# A two-helix minibinder against a phosphopantetheinyl transferase

The target is a 4'-phosphopantetheinyl transferase family protein from Eubacterium, or possibly one domain of it. Its binding site spans helices, strands and loops, with aromatic patches set among many arginines and lysines.

Target sequence: MVDTIIISIAEAKKVSADFFIANYPLRYKRSFQYSNSDDALRCLAVALLLDKAGIKENEVTVDENGKPALKNGGYISISHSGEYCALAVADTPVGVDVEQIGRVDDRIASRFFTETERQWAHGDATRLTVVWTVKEAVAKLDGTGIKMLWNSIDVTPLVNGNELDFNGKKIKAEIKNLDNYILSVCKACTP

Starting binder, 65 residues: GDGDDEDEEERYERRYLRDRREFERETRRDLEGSPDFDLDDPEDRAWYEYATDFLLEQVDSFYGG

The binder's first helix runs from target Arg30 and Thr61 past Trp150 to Arg111. Its second helix passes target Arg107, Trp132 and Lys140, ending in a short tail near target Tyr34. None of these binders has been made or tested; all structures and binding effects are predictions. Each design is compared with the template, meaning the best design so far.

## The first helix and its partners on the second

We begin with Tyr12Asn, on the first helix, where the tyrosine lies against target Arg30. What the mutation does, basically, is leave predicted binding as it was. Asn12 rests on target Val62 instead, so one contact may be standing in for another. The starting binder remains the template.

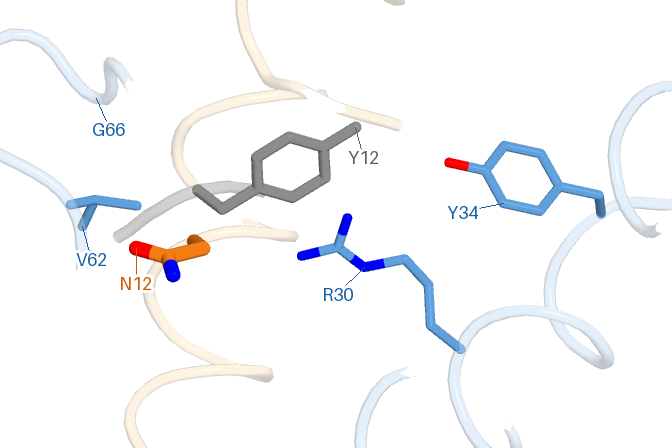
Tyr12Asn near target Arg30, Tyr34 and Val62, with the old side chain gray, the new one orange and target residues blue. Each close-up shows one of several predicted models, with close polar atoms joined by dashes; the discussion ignores those that don't recur across predictions.

Asp5Thr/Phe23Leu changes an aspartate with no steady partner and a phenylalanine that sits against target Phe112 and Trp150. Engineered into the template, the pair preserves predicted binding and is not kept. Leu23 has no lasting hold on the target, but Thr5 meets target Leu26 and binder Asp60 engages target Tyr34. These gains may offset the missing ring.

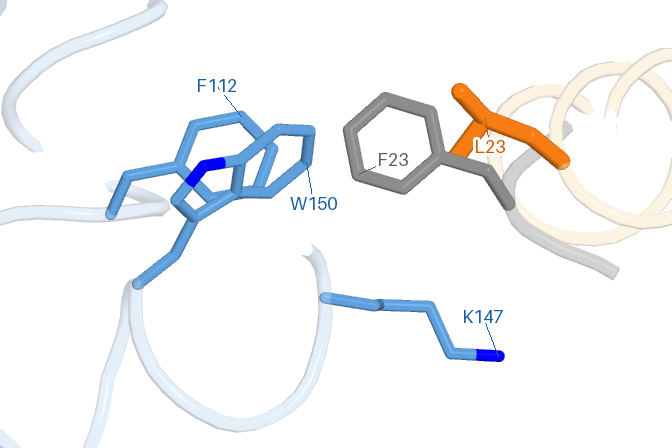
Phe23Leu beside target Phe112, Lys147 and Trp150.

Arg15Trp replaces a first-helix arginine that hydrogen-bonds to the side chain and backbone of target Asn65. According to the structural model, binding is unaffected, so the template stands. The indole lies along target Glu64, Asn65 and Gly66, apparently trading polar contacts for packing of similar worth.

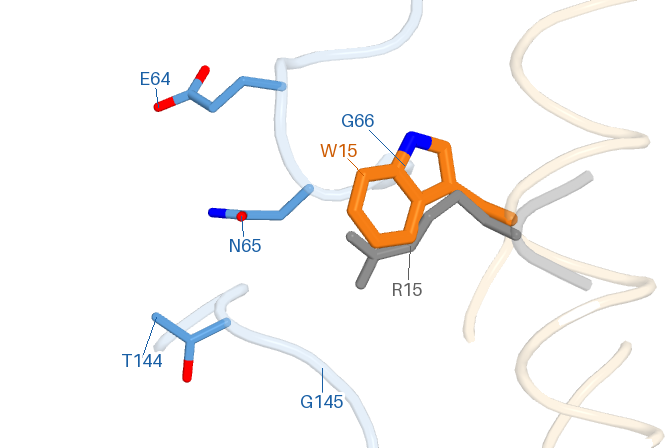
Arg15Trp with target Glu64, Asn65 and Gly66.

Arg15Asn/Phe62Gln changes that same arginine along with a second-helix phenylalanine, which nestles among target Ala139, Lys140, Gly143, Gly145 and Ile146. For this binder, the pair is predicted to be binding-neutral, and it is set aside. Asn15 touches target Gly66, while Gln62 stays against Gly145 and hydrogen-bonds to the Ile146 backbone. An amide can use a loop's exposed backbone, which may repay some lost packing.

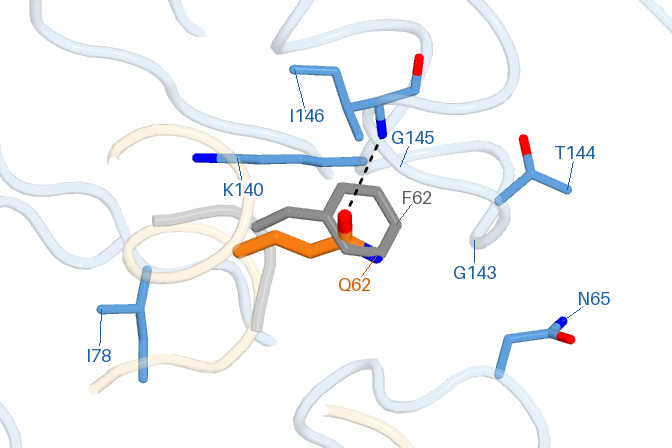
Phe62Gln among target Lys140, Gly143, Gly145 and Ile146.

## The second helix and the tail

Asp5Val/Phe54Tyr alters the unengaged aspartate and the middle of the second helix, where Phe54 is surrounded by target Glu99, Arg103, Val104, Ile108 and Trp132. When the pair is introduced, predicted binding declines, and neither mutation is kept. Val5 only grazes target Leu26. Tyr54 retains the ring's neighbors and adds hydrogen bonds to Glu99 and Trp132, so the contacts do not explain the loss. Burying a hydroxyl may cost more than those bonds return, though the valine could also contribute.

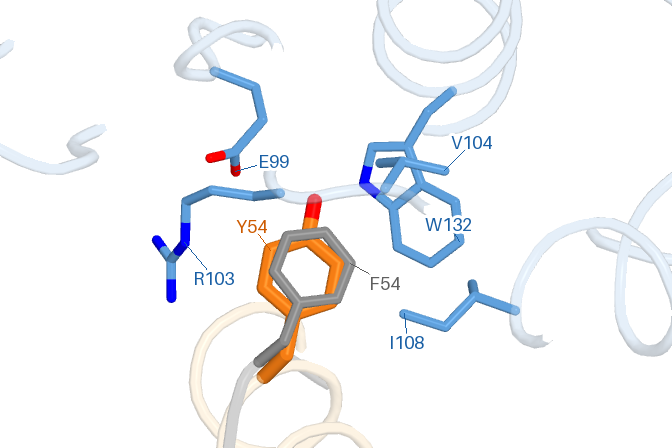
Phe54Tyr among target Glu99, Arg103, Val104, Ile108 and Trp132.

Gly65Val adds a side chain to the binder's last residue, whose backbone hydrogen-bonds to target Tyr34. Carrying it, the binder is expected to attach more firmly, and this design becomes the template. The backbone bond moves to target His80. Binder Gln58 gains contact with target Glu136 but loses its bond to Glu99, and binder Phe62 exchanges target Ala139 for Lys67. Valine is less flexible than glycine and may settle the tail.

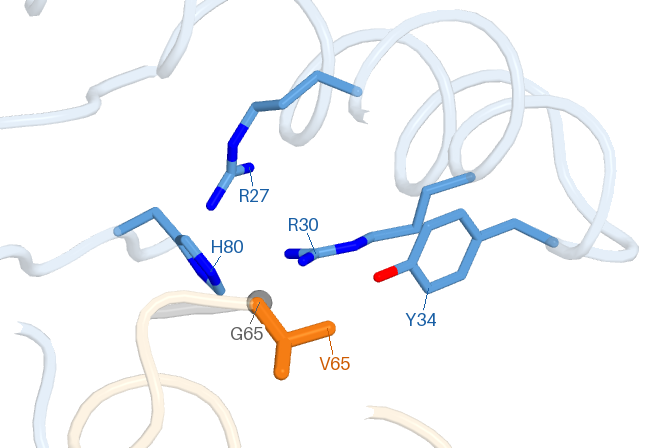
Gly65Val near target Arg27, Arg30, Tyr34 and His80.

Trp47Phe/Tyr63Arg changes both ends of the second helix. Trp47 hydrogen-bonds to target Asp105 and leans on Arg107 and Ile108, while Tyr63 covers target Gly66. What the pair does is sharply reduce predicted binding, so it is dropped. Phe47 keeps the packing but cannot donate the hydrogen bond, Arg63 still meets Gly66, and binder Glu8 and Glu9 lose their links to target Thr61 and Arg30. The missing indole nitrogen, the extra positive charge at a basic site, or both could be responsible.

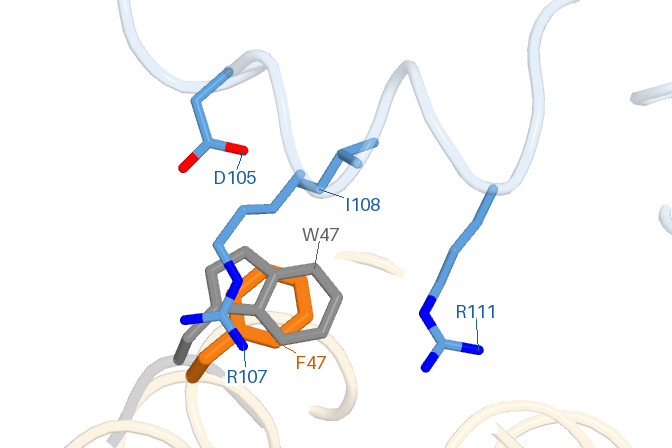
Trp47Phe beside target Asp105, Arg107 and Ile108.

Asp44Pro/Glu57Leu replaces second-helix carboxylates that form salt bridges with target Arg107 and Arg103, respectively. Built into the template, the pair loosens modelled binding and is not retained. Pro44 has no stable contact and Leu57 only brushes Arg103, which also loses its packing with binder Tyr50. Binder Glu43 takes over the bridge to Arg107, but apparently that is not enough. These arginines probably favor acidic partners, although proline may also affect the helix.

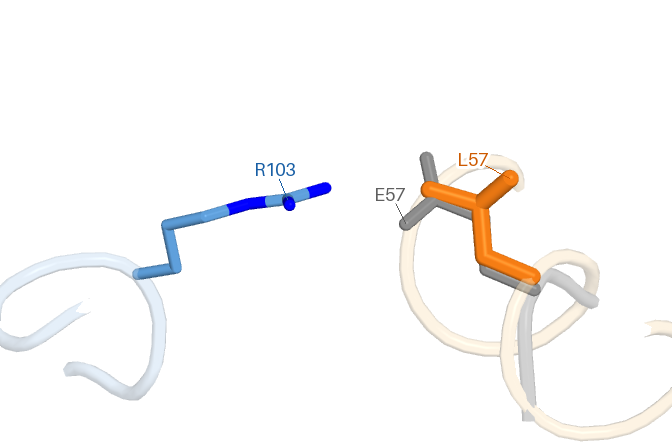
Glu57Leu next to target Arg103.

## Along the target's strands

Tyr12Asn now returns on the Val65 template, where the tyrosine touches both Arg30 and Val62 of the target. According to the model, it increases binding, and Asn12 joins Val65 in the template. The asparagine keeps only the Val62 contact, while farther away binder Gln58 gains a hydrogen bond to target Trp132. The local contacts offer little explanation. Since the same mutation is neutral in the starting binder, its value seems to depend on how the rest of the binder is seated.

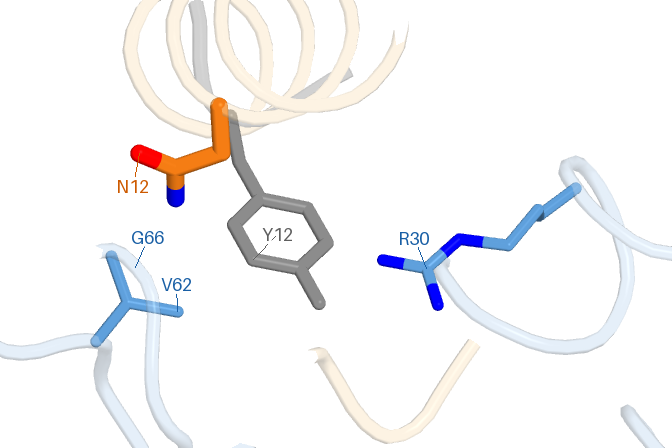
Tyr12Asn with target Arg30, Val62 and Gly66.

Asp60Gln/Ser61Leu lies late in the second helix. Asp60 is only marginally in contact with target His80, whereas Ser61 hydrogen-bonds to target Ser79 and Lys140. For this binder, the pair is predicted to hinder binding severely, and the template is unchanged. Gln60 skims target Tyr34, and Leu61 presses against Ser79 and His80 without the serine's bonds. A bulky hydrocarbon in a polar spot is a plausible cause, though this design cannot separate the mutations.

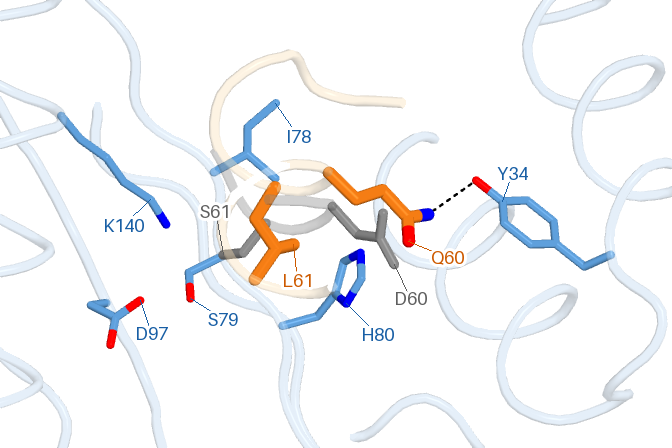
Asp60Gln/Ser61Leu near target Tyr34, Ser79, His80 and Lys140.

## The aromatic patches and the pocket at Lys140

Glu8Gln/Phe54Lys changes a glutamate hydrogen-bonded to target Thr61 and the ring lodged against target Ile108 and Trp132. With both introduced, computed binding declines, and we keep the template. Gln8 lets go of the target. Lys54 forms a salt bridge with target Glu99 and still touches Val104 and Trp132, but it loses Ile108 and sits near the like charge of Arg103. Together with the tyrosine design, this suggests a preference for a nonpolar ring, though neither isolates position 54.

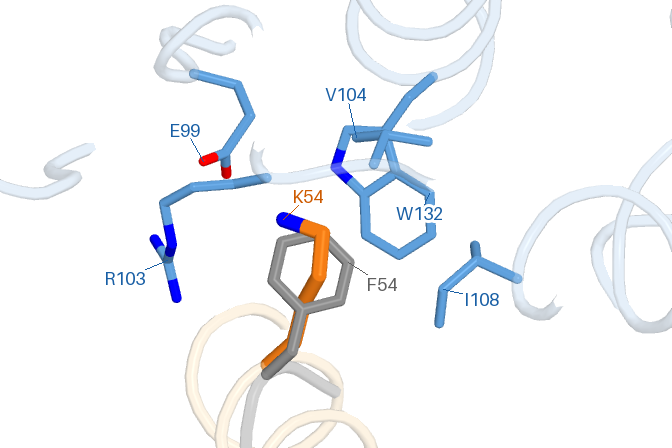
Phe54Lys among target Glu99, Arg103, Val104, Ile108 and Trp132.

Phe23Asp replaces a first-helix ring that, in this template, rests on target Ile146 and Trp150. Carrying it, the binder is predicted to attach far less firmly, so Phe23 stays. Asp23 finds no steady partner, and binder Glu8, Glu9 and Arg15 lose polar links to the target. Leucine also loses contact here, yet is tolerated alongside Asp5Thr, so the likelier trouble is a charge facing a hydrophobic patch.

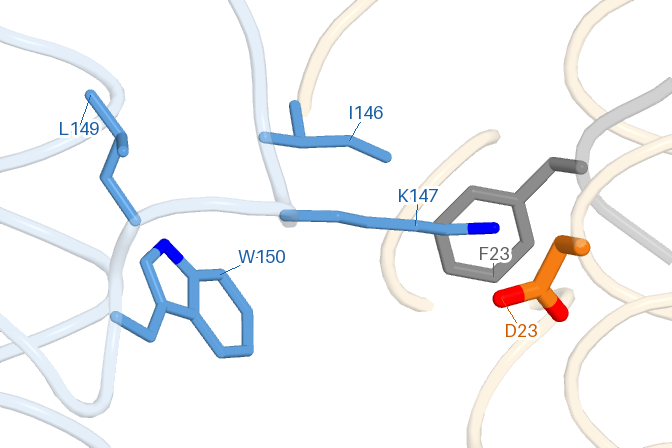
Phe23Asp beside target Ile146, Lys147, Leu149 and Trp150.

Ser61Tyr changes only the serine that bonds to target Ser79 and Lys140. Its effect, basically, is to cut predicted binding steeply, and it is discarded. Tyr61 lies against target His80 and hydrogen-bonds to its backbone, but the serine's bonds are gone. A hydroxyl on so long a side chain presumably overshoots those partners. As with leucine, the position appears to need something small and polar.

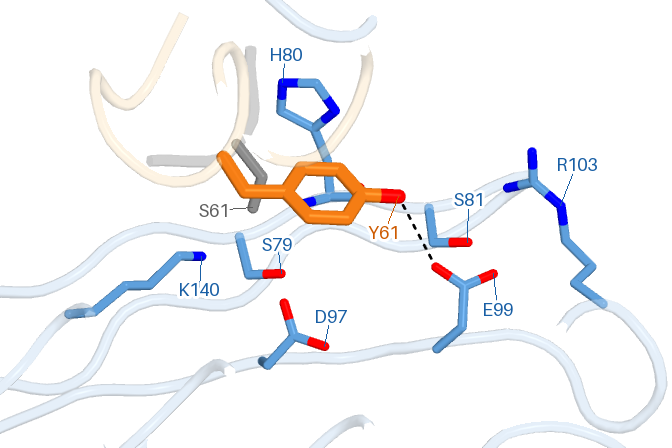
Ser61Tyr with target Ser79, His80, Asp97 and Lys140.

## The loops and the end of the first helix

Pro35Glu sits in the loop joining the binder's helices, where the proline has no regular contact with the target. Engineered into the template, it preserves modelled binding and is not carried forward. Glu35 is equally unengaged, which probably explains the indifference.

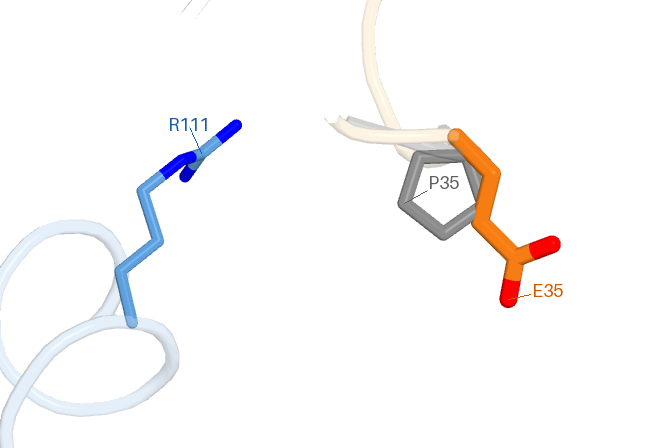
Pro35Glu shown with target Arg111.

Phe62Tyr adds a hydroxyl to the ring lying against target Lys67, Lys140, Gly143 and Gly145. By the structural model, binding is unaffected, and the template keeps phenylalanine. Tyr62 exchanges Gly143 for Ile146 and hydrogen-bonds to the Gly145 backbone. Like the glutamine design, this suggests a target loop that accepts either packing or backbone bonding.

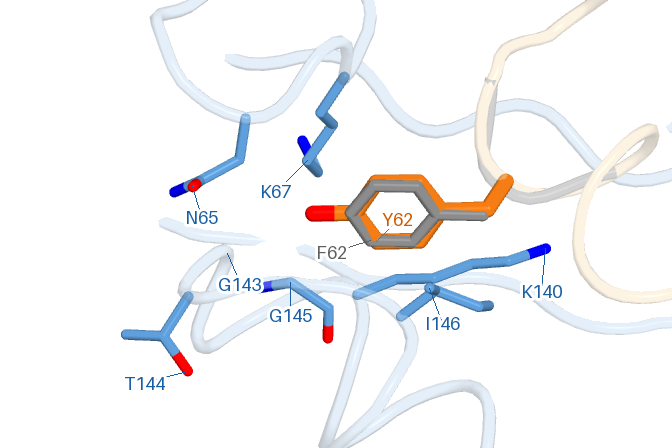
Phe62Tyr among target Lys67, Lys140, Gly145 and Ile146.

Leu31Asp falls at the end of the first helix, where leucine makes only glancing contact with target Arg111. For this binder, it greatly hinders predicted binding and is rejected. Asp31 meets target Ser110, while at the helix's other end binder Glu8, Glu9 and Asn12 lose their target contacts. Such distant changes suggest that the helix shifts. Leucine may help hold the binder's own shape, a role its target contacts would not reveal.

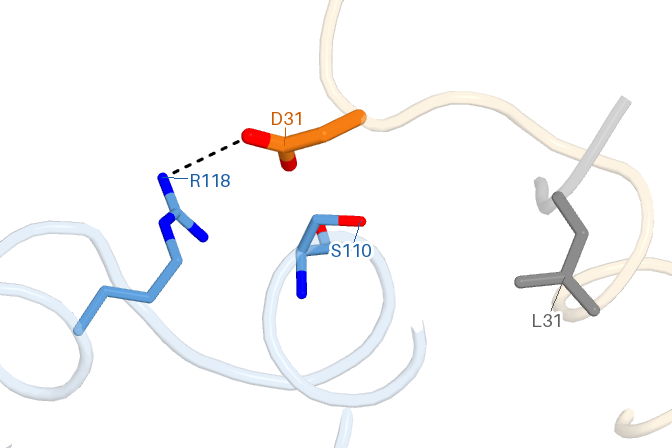
Leu31Asp near target Ser110 and Arg118, with the old binder superimposed on the new pose.

## The rim around Arg30

Glu13Trp/Tyr63Met changes a first-helix glutamate that just reaches target Gln33 and the second-helix tyrosine over target Gly66. When the pair enters the template, predicted binding improves, and both are carried forward. Trp13 spreads across target Arg30, Gln33 and Tyr34, and Met63 keeps the Gly66 contact, although binder Val65 gives up its packing on Tyr34 and its bond to His80. The broad indole surface is an appealing explanation, but methionine may share the credit.

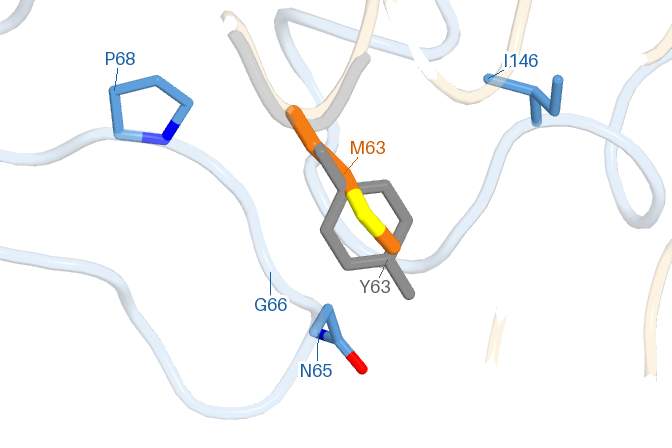
Tyr63Met near target Asn65, Gly66, Pro68 and Ile146.

Glu6Arg reverses the charge of a first-helix residue that forms a salt bridge with target Lys29. Carrying it, the binder is expected to attach about as firmly, so Glu6 stays. Arg6 makes only slight contact with target Leu26 and Lys29. A salt bridge at the rim is probably well hydrated and worth little.

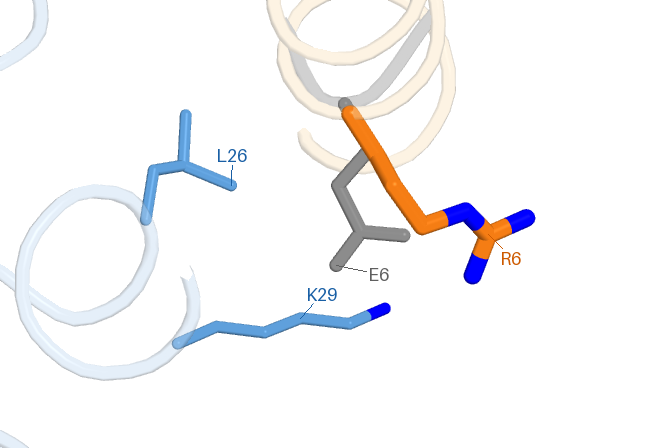
Glu6Arg beside target Leu26 and Lys29.

## The whole interface

The best design in the series carries Tyr12Asn/Glu13Trp/Tyr63Met/Gly65Val. Its predicted binding is far better than that of the starting binder, and its interface is modelled with confidence.

Final sequence: GDGDDEDEEERNWRRYLRDRREFERETRRDLEGSPDFDLDDPEDRAWYEYATDFLLEQVDSFMGV

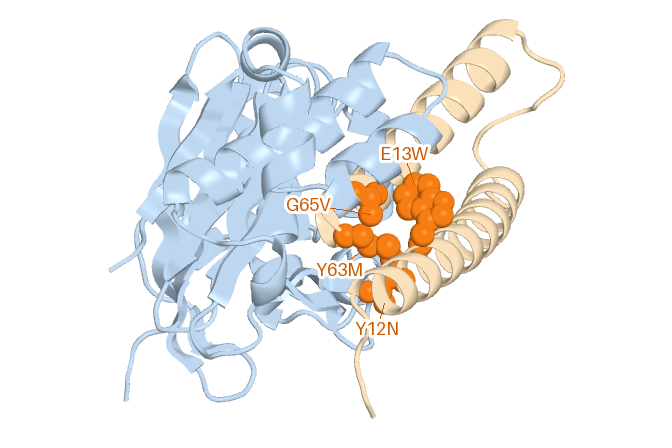
The final complex, with the target pale blue, the binder pale orange and the side chains that differ from the start as orange spheres.

The predictions favor a hydrophobic center: binder Phe23 against target Ile146 and Trp150, Phe54 against Ile108 and Trp132, and Trp47 lying on Arg107 while bonding to Asp105. Binder position 61 is best kept small and polar, with serine reaching target Ser79 and Lys140. Acidic residues at binder positions 44 and 57 suit target Arg107 and Arg103. The evidence for positions 44, 47, 54 and 57 comes only from paired mutations.

Around that center, the predictions favor valine at binder position 65, asparagine at 12 once that valine is present, and Trp13 together with Met63. Positions 6, 15, 35 and 62 tolerate the substitutions tried. The changes to avoid, by these predictions, are aspartate at 23 or 31, bulk at 61, Trp47Phe combined with Tyr63Arg, and probably polar groups at 54, even when they add a hydrogen bond or salt bridge.